# Editing a two-helix minibinder against PSF3

The target is the DNA replication complex GINS protein PSF3 from Chytriomycetaceae, and the sequence used here may cover just one domain of it. PSF3 is a subunit of GINS, which forms part of the eukaryotic replicative helicase.

The site is a largely helical surface that mixes nonpolar side chains with polar and charged ones. The binder is a 67-residue miniprotein with two helices.

Target sequence: MTDKFWDIDDVLAEQQKIPCFVSLDIPGYGFLDGNSSENLAKNTRVEMPFWLVYPMTVADSVEIEIPACFSKRVTDDLSTSAKSVNLNGLCPCFFYFGIKFVNLIEGIALGKVLAEAFSERLAEIMRYSQSGRSYSKFISFLDDTEKQIFQIGRESAHLMQMWSNGLCNNDKIQAARVLKKTNVKM

Starting binder: MTREEVEERIKEFEKILESQRKRLEKKLMKIARESKNPEIDKVLEDFIDAFIEAKERLVRRKLYSLL

Predicted complex (target, then binder):
């Protein structure tokens, strides 16, 4: 990994809003409640980005609530049929945010659900990526991480086709050349 | 195609597969680092291994069918 400062996945995951209940007055943060005052009042419910929630949880200034994208309804749906859930609609950075959130709350049960769902969906991603037909509905359900894996699978399938076509022309060097050119694009 | 030619093509394709393995590892390494969860690490490693093995097996089958 070259430069974490430029990592869009981190930025998107850390901007995800987490519902919080404020445990004590927090100076200078009233703007989170739309309040013209400078303080965020005790017993206020606000939504904060992940990057702000983490230090406030360490300071015992807020109590975290479960985001809607990890609600019991969602986790039950994932446990029943992981491949049928529209993760992109829930949160485009679902798995990356989920891992960060599980680490924040030390949510072992949620972590297991996410890991099992990820494993089941990866099997389907592999299957669809090797197909020559469009499965746009399933692809539209994928979060950003899954889409990138799917794209790698589609590129691999494309290279295989081009390589195979070269064999029919009795041109083994041509197939190897095409594969080398594709590697340069990475 | 001779057996020697087939095996040369397989070796070249294995270099391409190794490049794709590194690309998958690069993308997924952030999840592994952030998770600190051995179950997630195992899932990711198993997926990458299965992906590469499936592609290698398919290429070998296709090439050997040309003998």
């Amino acid at each position: 990994m070259t430069d974490k400062f430029w990592d869009i996945d981190d930025v998107l995951a850390e901007q995800q809003k987490i519902p919080c209940f404020v445990s004590l007055d927090i100076p200078g943060y009233g703007f989170l409640d739309g309040n013209s005052s400078e303080n965020l009042a005790k017993n206020t419910r606000v939504e904060m980005p992940f990057w702000l929630v983490y230090p406030m949880t360490v300071a015992d200034s807020v109590e975290i609530e479960i985001p809607a994208c990890f609600s019991k309804r969602v986790t039950d749906d994932l446990s029943t049929s992981a491949k049928s859930v529209n993760l992109n609609g829930l949160c485009p950075c679902f798995f990356y945010f989920g891992i960060k959130f599980v680490n924040l709350i030390e949510g072992i049960a949620l972590g297991k659900v996410l890991a099992e769902a990820f494993s089941e969906r990866l099997a389907e991603i592999m299957r669809y990526s090797q197909s020559g037909r469009s499965y746009s509905k399933f692809i539209s359900f994928l979060d950003d991480t899954e889409k990138q894996i799917f794209q790698i699978g589609r590129e691999s399938a494309h290279l295989m086709q081009m390589w195979s076509n070269g064999l029919c022309n009795n041109d083994k060097i041509q197939a190897a050349r095409v594969l080398k050119k594709t590697n340069v694009k990475m | 195609m001779t057996r020697e030619e087939v095996e040369e093509r397989i070796k070249e394709f294995e270099k391409i597969l190794e490049s794709q393995r590194k690309r998958l590892e690069k993308k997924l390494m952030k999840i592994a680092r952030e998770s600190k969860n051995p179950e997630i690490d195992k899932v990711l490693e198993d997926f990458i291994d299965a992906f590469i093995e499936a592609k290698e097996r398919l290429v070998r089958r296709k090439l050997y069918s040309l003998l």

Every structure here is a computer model, and every verdict on binding is calculated, not measured. Each step edits the best design so far, called the baseline, and is compared with it. The first baseline is the starting binder, which the modelling cannot place reliably on the target.

## Step 1: E12W and E39A

There is reason to expect that E12W with E39A weakens binding. Both edits remove a negative charge from the binder, one putting a large aromatic ring on helix 1 and the other a methyl group on helix 2. Neither version has a dependable position on the target, so there are no contacts to explain the drop. The baseline stays.

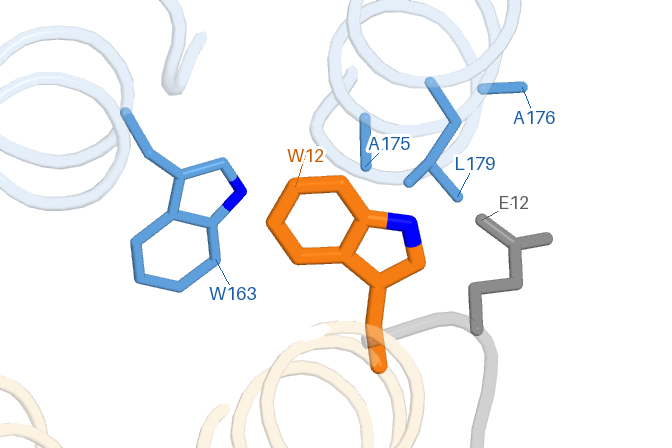
E12W near target W163, A175, A176 and L179, with the old side chain in gray, the new one in orange and the target's residues in blue. These views use one predicted model apiece and draw its polar contacts as dashes; the text goes by what most predictions agree on, which may be fewer bonds.

## Step 2: S19N and F51R

With S19N and F51R in place, the binder is predicted to hold the target more loosely. Helix 1 trades a small hydroxyl for an amide, while helix 2 trades a hydrophobic ring for a positive charge. The placement is still uncertain and neither edit can be singled out. Both are dropped.

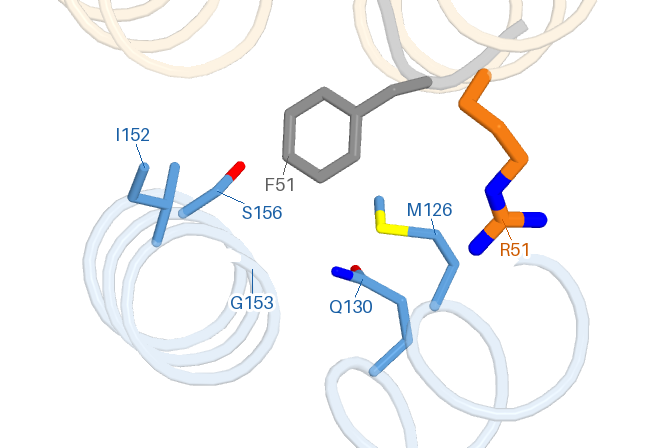
F51R beside target M126, Q130, I152, G153 and S156.

## Step 3: E39S and F47W

For E39S and F47W, the computed call is weaker binding than the baseline. Both sit on helix 2, where one removes a charge and the other enlarges an aromatic ring. Again no trustworthy complex emerges to show why, and the starting binder is kept.

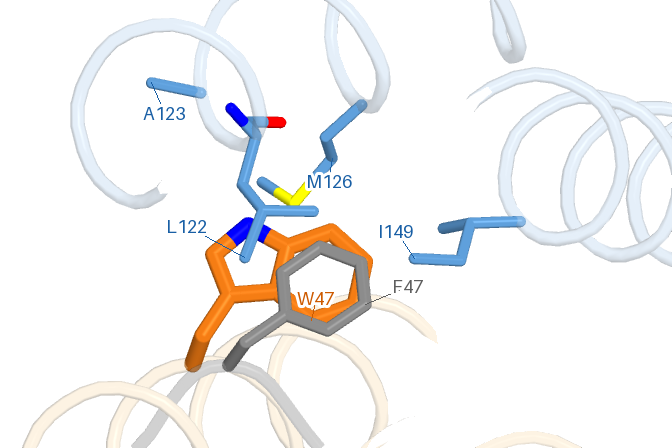
F47W with target L122, A123, M126 and I149.

## Step 4: L24T and K62V

L24T with K62V is likely a setback for predicted binding. Threonine on helix 1 and valine on helix 2 both branch close to the backbone, which generally suits a helix less well than leucine or lysine does. That may contribute, but with the binder still unplaced it is only a guess. The baseline is unchanged.

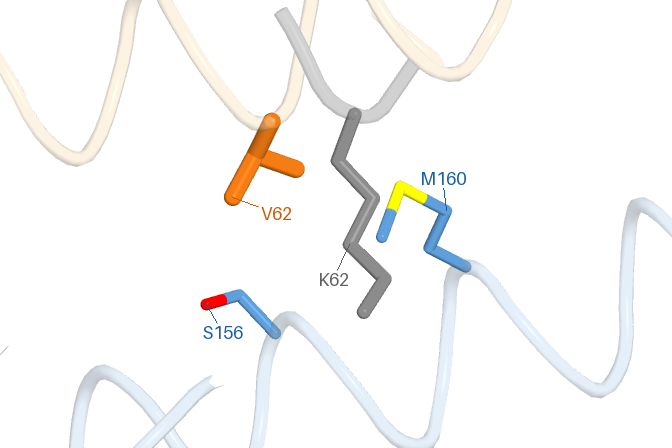
K62V near target S156 and M160, with the old binder laid onto the new pose.

## Step 5: K11E and V43Y

We can expect K11E with V43Y to strengthen binding. The binder now settles into a definite position in the model. Its Y43, on helix 2, rests against target S119, while E11, on helix 1, makes no consistent contact.

Tyrosine reaches much farther than valine and offers a broad face to a small neighbor like serine, so it is the more obvious contributor. The charge reversal at 11 could also help indirectly, and the two are not tested apart. This variant becomes the baseline.

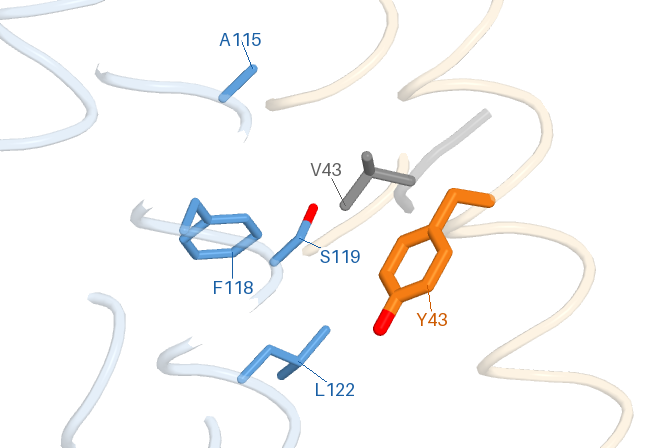
V43Y among target A115, F118, S119 and L122.

## Step 6: I16V

With I16V, the binder is predicted to bind about as before. On helix 1, I16 lies against target L159, and valine, one carbon shorter, no longer touches the target consistently. Binder K27 also loses its contact with target T145. These contacts appear to matter little, but the edit brings no clear gain and is not kept.

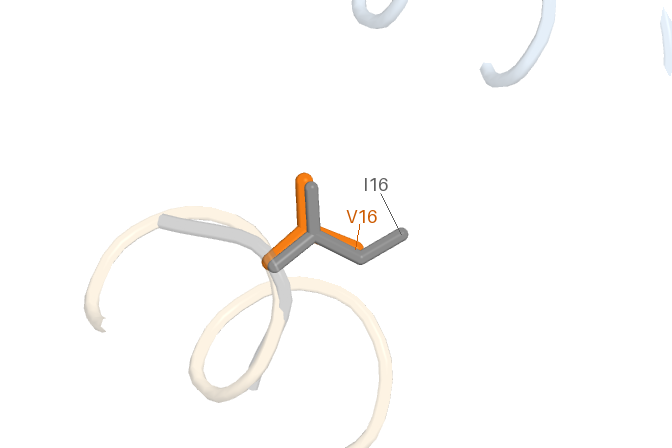
I16V, with the old binder laid onto the new pose and no target residue close enough to draw.

## Step 7: Q20E

The computed call on Q20E is much weaker binding. In the baseline, Q20 on helix 1 sits against target S156 and forms a hydrogen bond with it. With glutamate there, the binder loses its reliable placement altogether.

The two side chains have nearly the same shape, but glutamate is charged and cannot normally donate a hydrogen bond. A plausible reading is that a negative charge is costly to tuck into this spot, near target E155. Q20 stays.

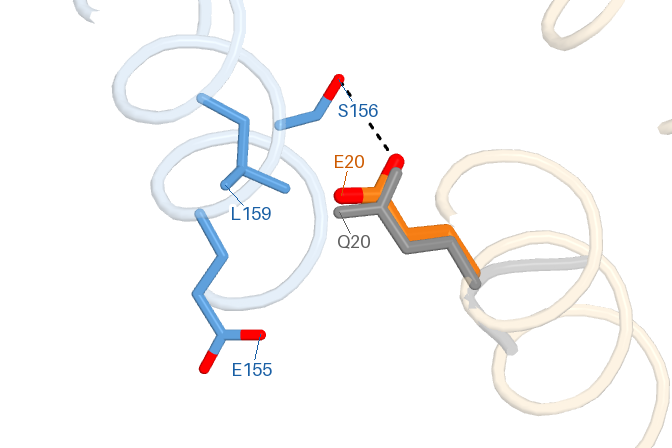
Q20E next to target E155, S156 and L159.

## Step 8: E34S and L66V

E34S with L66V is likely a large setback for modelled binding. Binder E34, on helix 1, has a backbone hydrogen bond to target N103 and lies close to the like charge of target D10. L66, near the end of helix 2, leans on target L167. The variant has no dependable placement.

Serine should relieve the charge repulsion, so that contact does not explain the loss. Shortening L66 may cost hydrophobic contact, or both replacements may weaken their helices. Neither is carried forward.

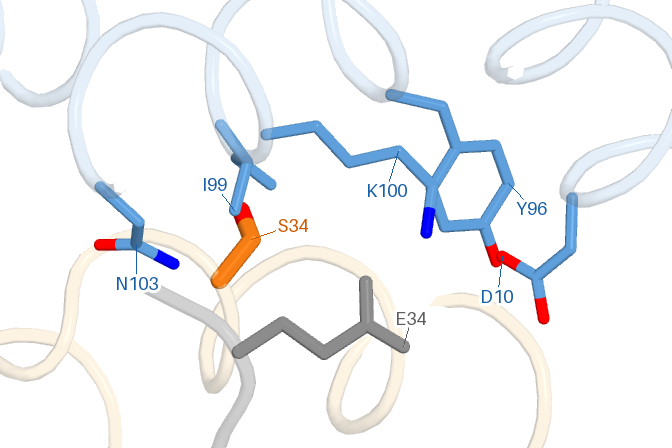
E34S near target D10, Y96, I99, K100 and N103, with the variant laid onto the earlier design's pose.

## Step 9: R9E and I31L

There are grounds to expect tighter binding from R9E and I31L, both on helix 1. Binder R9 forms a hydrogen bond with target N170, whereas E9 forms one with target W163, whose ring NH is a natural donor for a carboxylate.

At position 31, leucine meets the same target residues as isoleucine: Y96, I99 and F118. Its different branching may fit this hydrophobic patch better, and it is more comfortable in a helix. Either edit could account for the gain, and both enter the baseline.

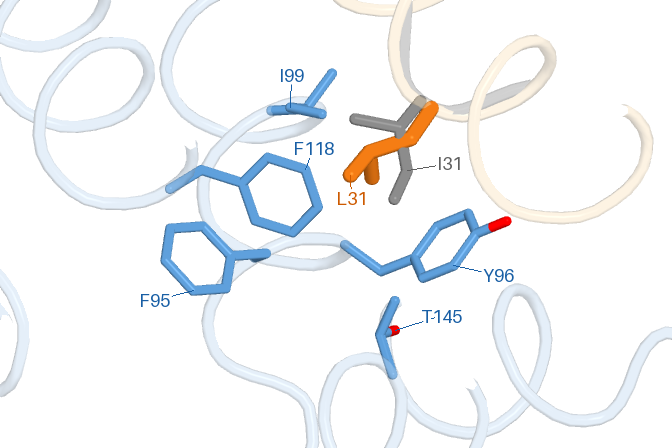
I31L with target F95, Y96, I99, F118 and T145.

## Step 10: E8R, Q20E, L31I and Y43T

Once E8R, Q20E, L31I and Y43T are made, the binder is predicted to bind far more loosely. Position 8 has no consistent target contact either way. I31 keeps target I99 and F118 but loses Y96, and the short T43 only grazes target S119. Farther along helix 2, binder F51 loses its contact with target S156, and K55 its contact with target M160.

This time E20 keeps both its contact and its hydrogen bond with S156. Glutamate can evidently make that bond, so any penalty it carries more likely comes from its charge. The thinner packing may explain the drop, but the blame cannot be divided, and all four edits are discarded.

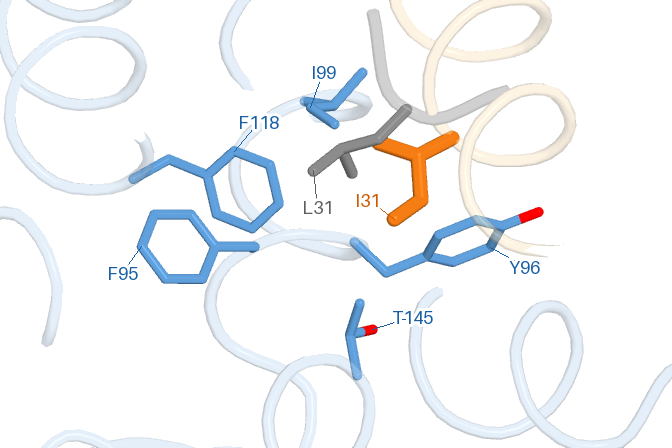
L31I with target F95, Y96, I99, F118 and T145.

## Step 11: E5D and F47R

For E5D and F47R, the prediction is binding far below the baseline. Binder E5, on helix 1, has no regular partner on the target, while F47, on helix 2, nestles against target L122 and M126. After the edits, the model cannot place the binder with confidence.

Arginine is the likelier culprit, since those nonpolar neighbors offer nothing to balance its charge, though it is not tested alone. The baseline stands.

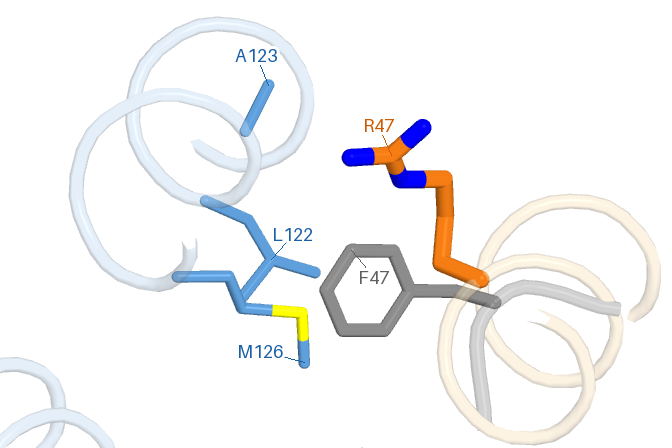
F47R facing target L122, A123 and M126.

## Step 12: I40F

I40F is likely an improvement in predicted binding. On helix 2, I40 only brushes target A115 and S119. Phenylalanine makes fuller contact with A115 and reaches target F118.

As this is a lone edit, the credit belongs to it. The larger ring probably fills space that isoleucine leaves open, next to an aromatic residue that binder L31 also touches. F40 joins the baseline.

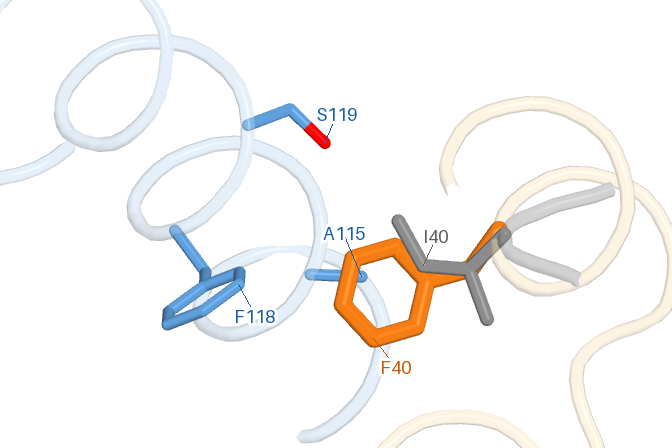
I40F beside target A115, F118 and S119.

## Step 13: F51S

There is reason to think F51S weakens binding. The ring of binder F51, on helix 2, spans target M126, Q130 and S156, while serine makes only a glancing contact with M126. Binder K55, one helical turn away, also loses its hydrogen bond to target Q130 and its contact with target M160.

The ring therefore seems both to cover target surface and to hold this stretch of helix where its neighbor can engage. F51 is retained.

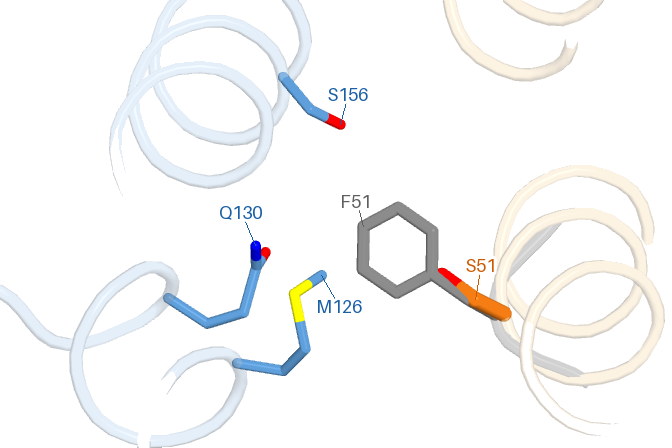
F51S with target M126, Q130 and S156.

## Step 14: Y43T, F47M, F51Y and V59G

With Y43T, F47M, F51Y and V59G together, the binder is expected to bind much more loosely. All four alter the contact face of helix 2. In the baseline, Y43 meets target S119, F47 meets L122 and M126, F51 meets M126, Q130 and S156, and V59 meets M160 and W163. The variant has no reliable placement.

Threonine shortens the reach at 43, methionine replaces a ring with a flexible chain, and tyrosine adds a hydroxyl that needs room and a partner. Glycine removes a side chain entirely and tends to destabilize helices. No single cause can be identified, and the set is rejected.

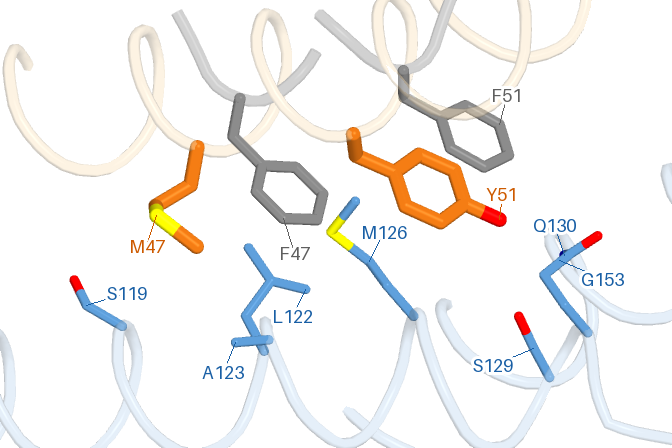
F51Y and F47M near target S119, L122, A123, M126, S129, Q130 and G153.

## Step 15: F13M, E14D, D41Y and F47M

The computed call on F13M, E14D, D41Y and F47M is stronger binding than the baseline. On helix 2, M47 keeps the contacts that phenylalanine has with target L122 and M126, and adds A123. On helix 1, M13 keeps target W163 but gives up M160, while binder I16 picks up contact with target L159. Positions 14 and 41 have no steady target contact before or after.

Flexible methionine may mold to these surfaces better than a rigid ring, although no edit is isolated. Its presence at 47 in an improved design suggests that the failure in step 14 depends on the other edits there. All four are kept.

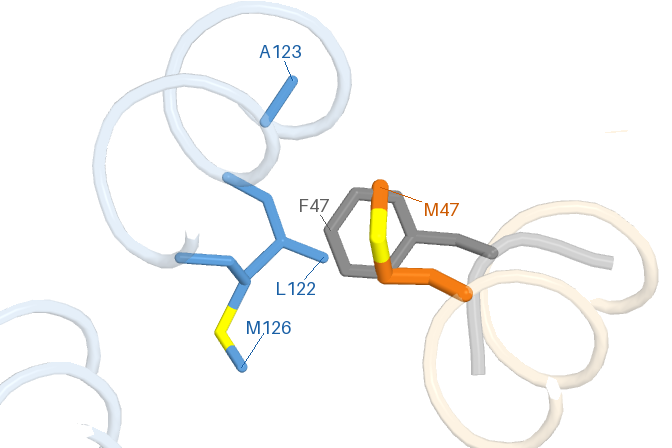
F47M against target L122, A123 and M126.

## The resulting binder

The design from step 15 is the best overall. It carries R9E, K11E, F13M, E14D, I31L, I40F, D41Y, V43Y and F47M. Its predicted binding is far better than that of the start, and its interface is modelled with confidence.

Final binder: MTREEVEEEIEEMDKILESQRKRLEKKLMKLARESKNPEFYKYLEDMIDAFIEAKERLVRRKLYSLL

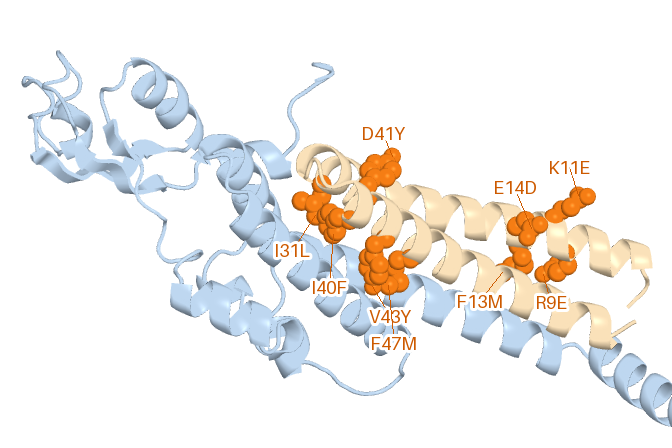
The whole final complex, with the target in pale blue, the binder in pale orange and the side chains that differ from the start as orange spheres.

## What this target wants from a binder

The predictions favor a long, mostly hydrophobic face built from both helices. At one end, binder L28, L31, F40 and L44 gather around target F118, with L31 also reaching F95, Y96 and I99. An aromatic ring beats isoleucine at 40, and the improved designs have leucine at 31 and tyrosine at 43, where it lies against target S119.

In the middle, the models favor a nonpolar side chain at 47, methionine or phenylalanine, for target L122 and M126. They also favor phenylalanine at 51 and neutral glutamine at 20, which both meet target S156. At the far end, binder M13, V59, K62 and L63 surround target W163, and E9 accepts its hydrogen bond.

The final model adds salt bridges from binder R23 to target E155 and from binder K30 to target D10, plus hydrogen bonds from binder K55 to target Q130 and S156. None of these binder positions is tested by an edit.

The clearest things to avoid, as predicted from single edits, are glutamate at 20 and serine in place of the ring at 51. Combined edits also count against arginine at 47, threonine at 43, and smaller residues at 59 and 66, though with less certainty about each.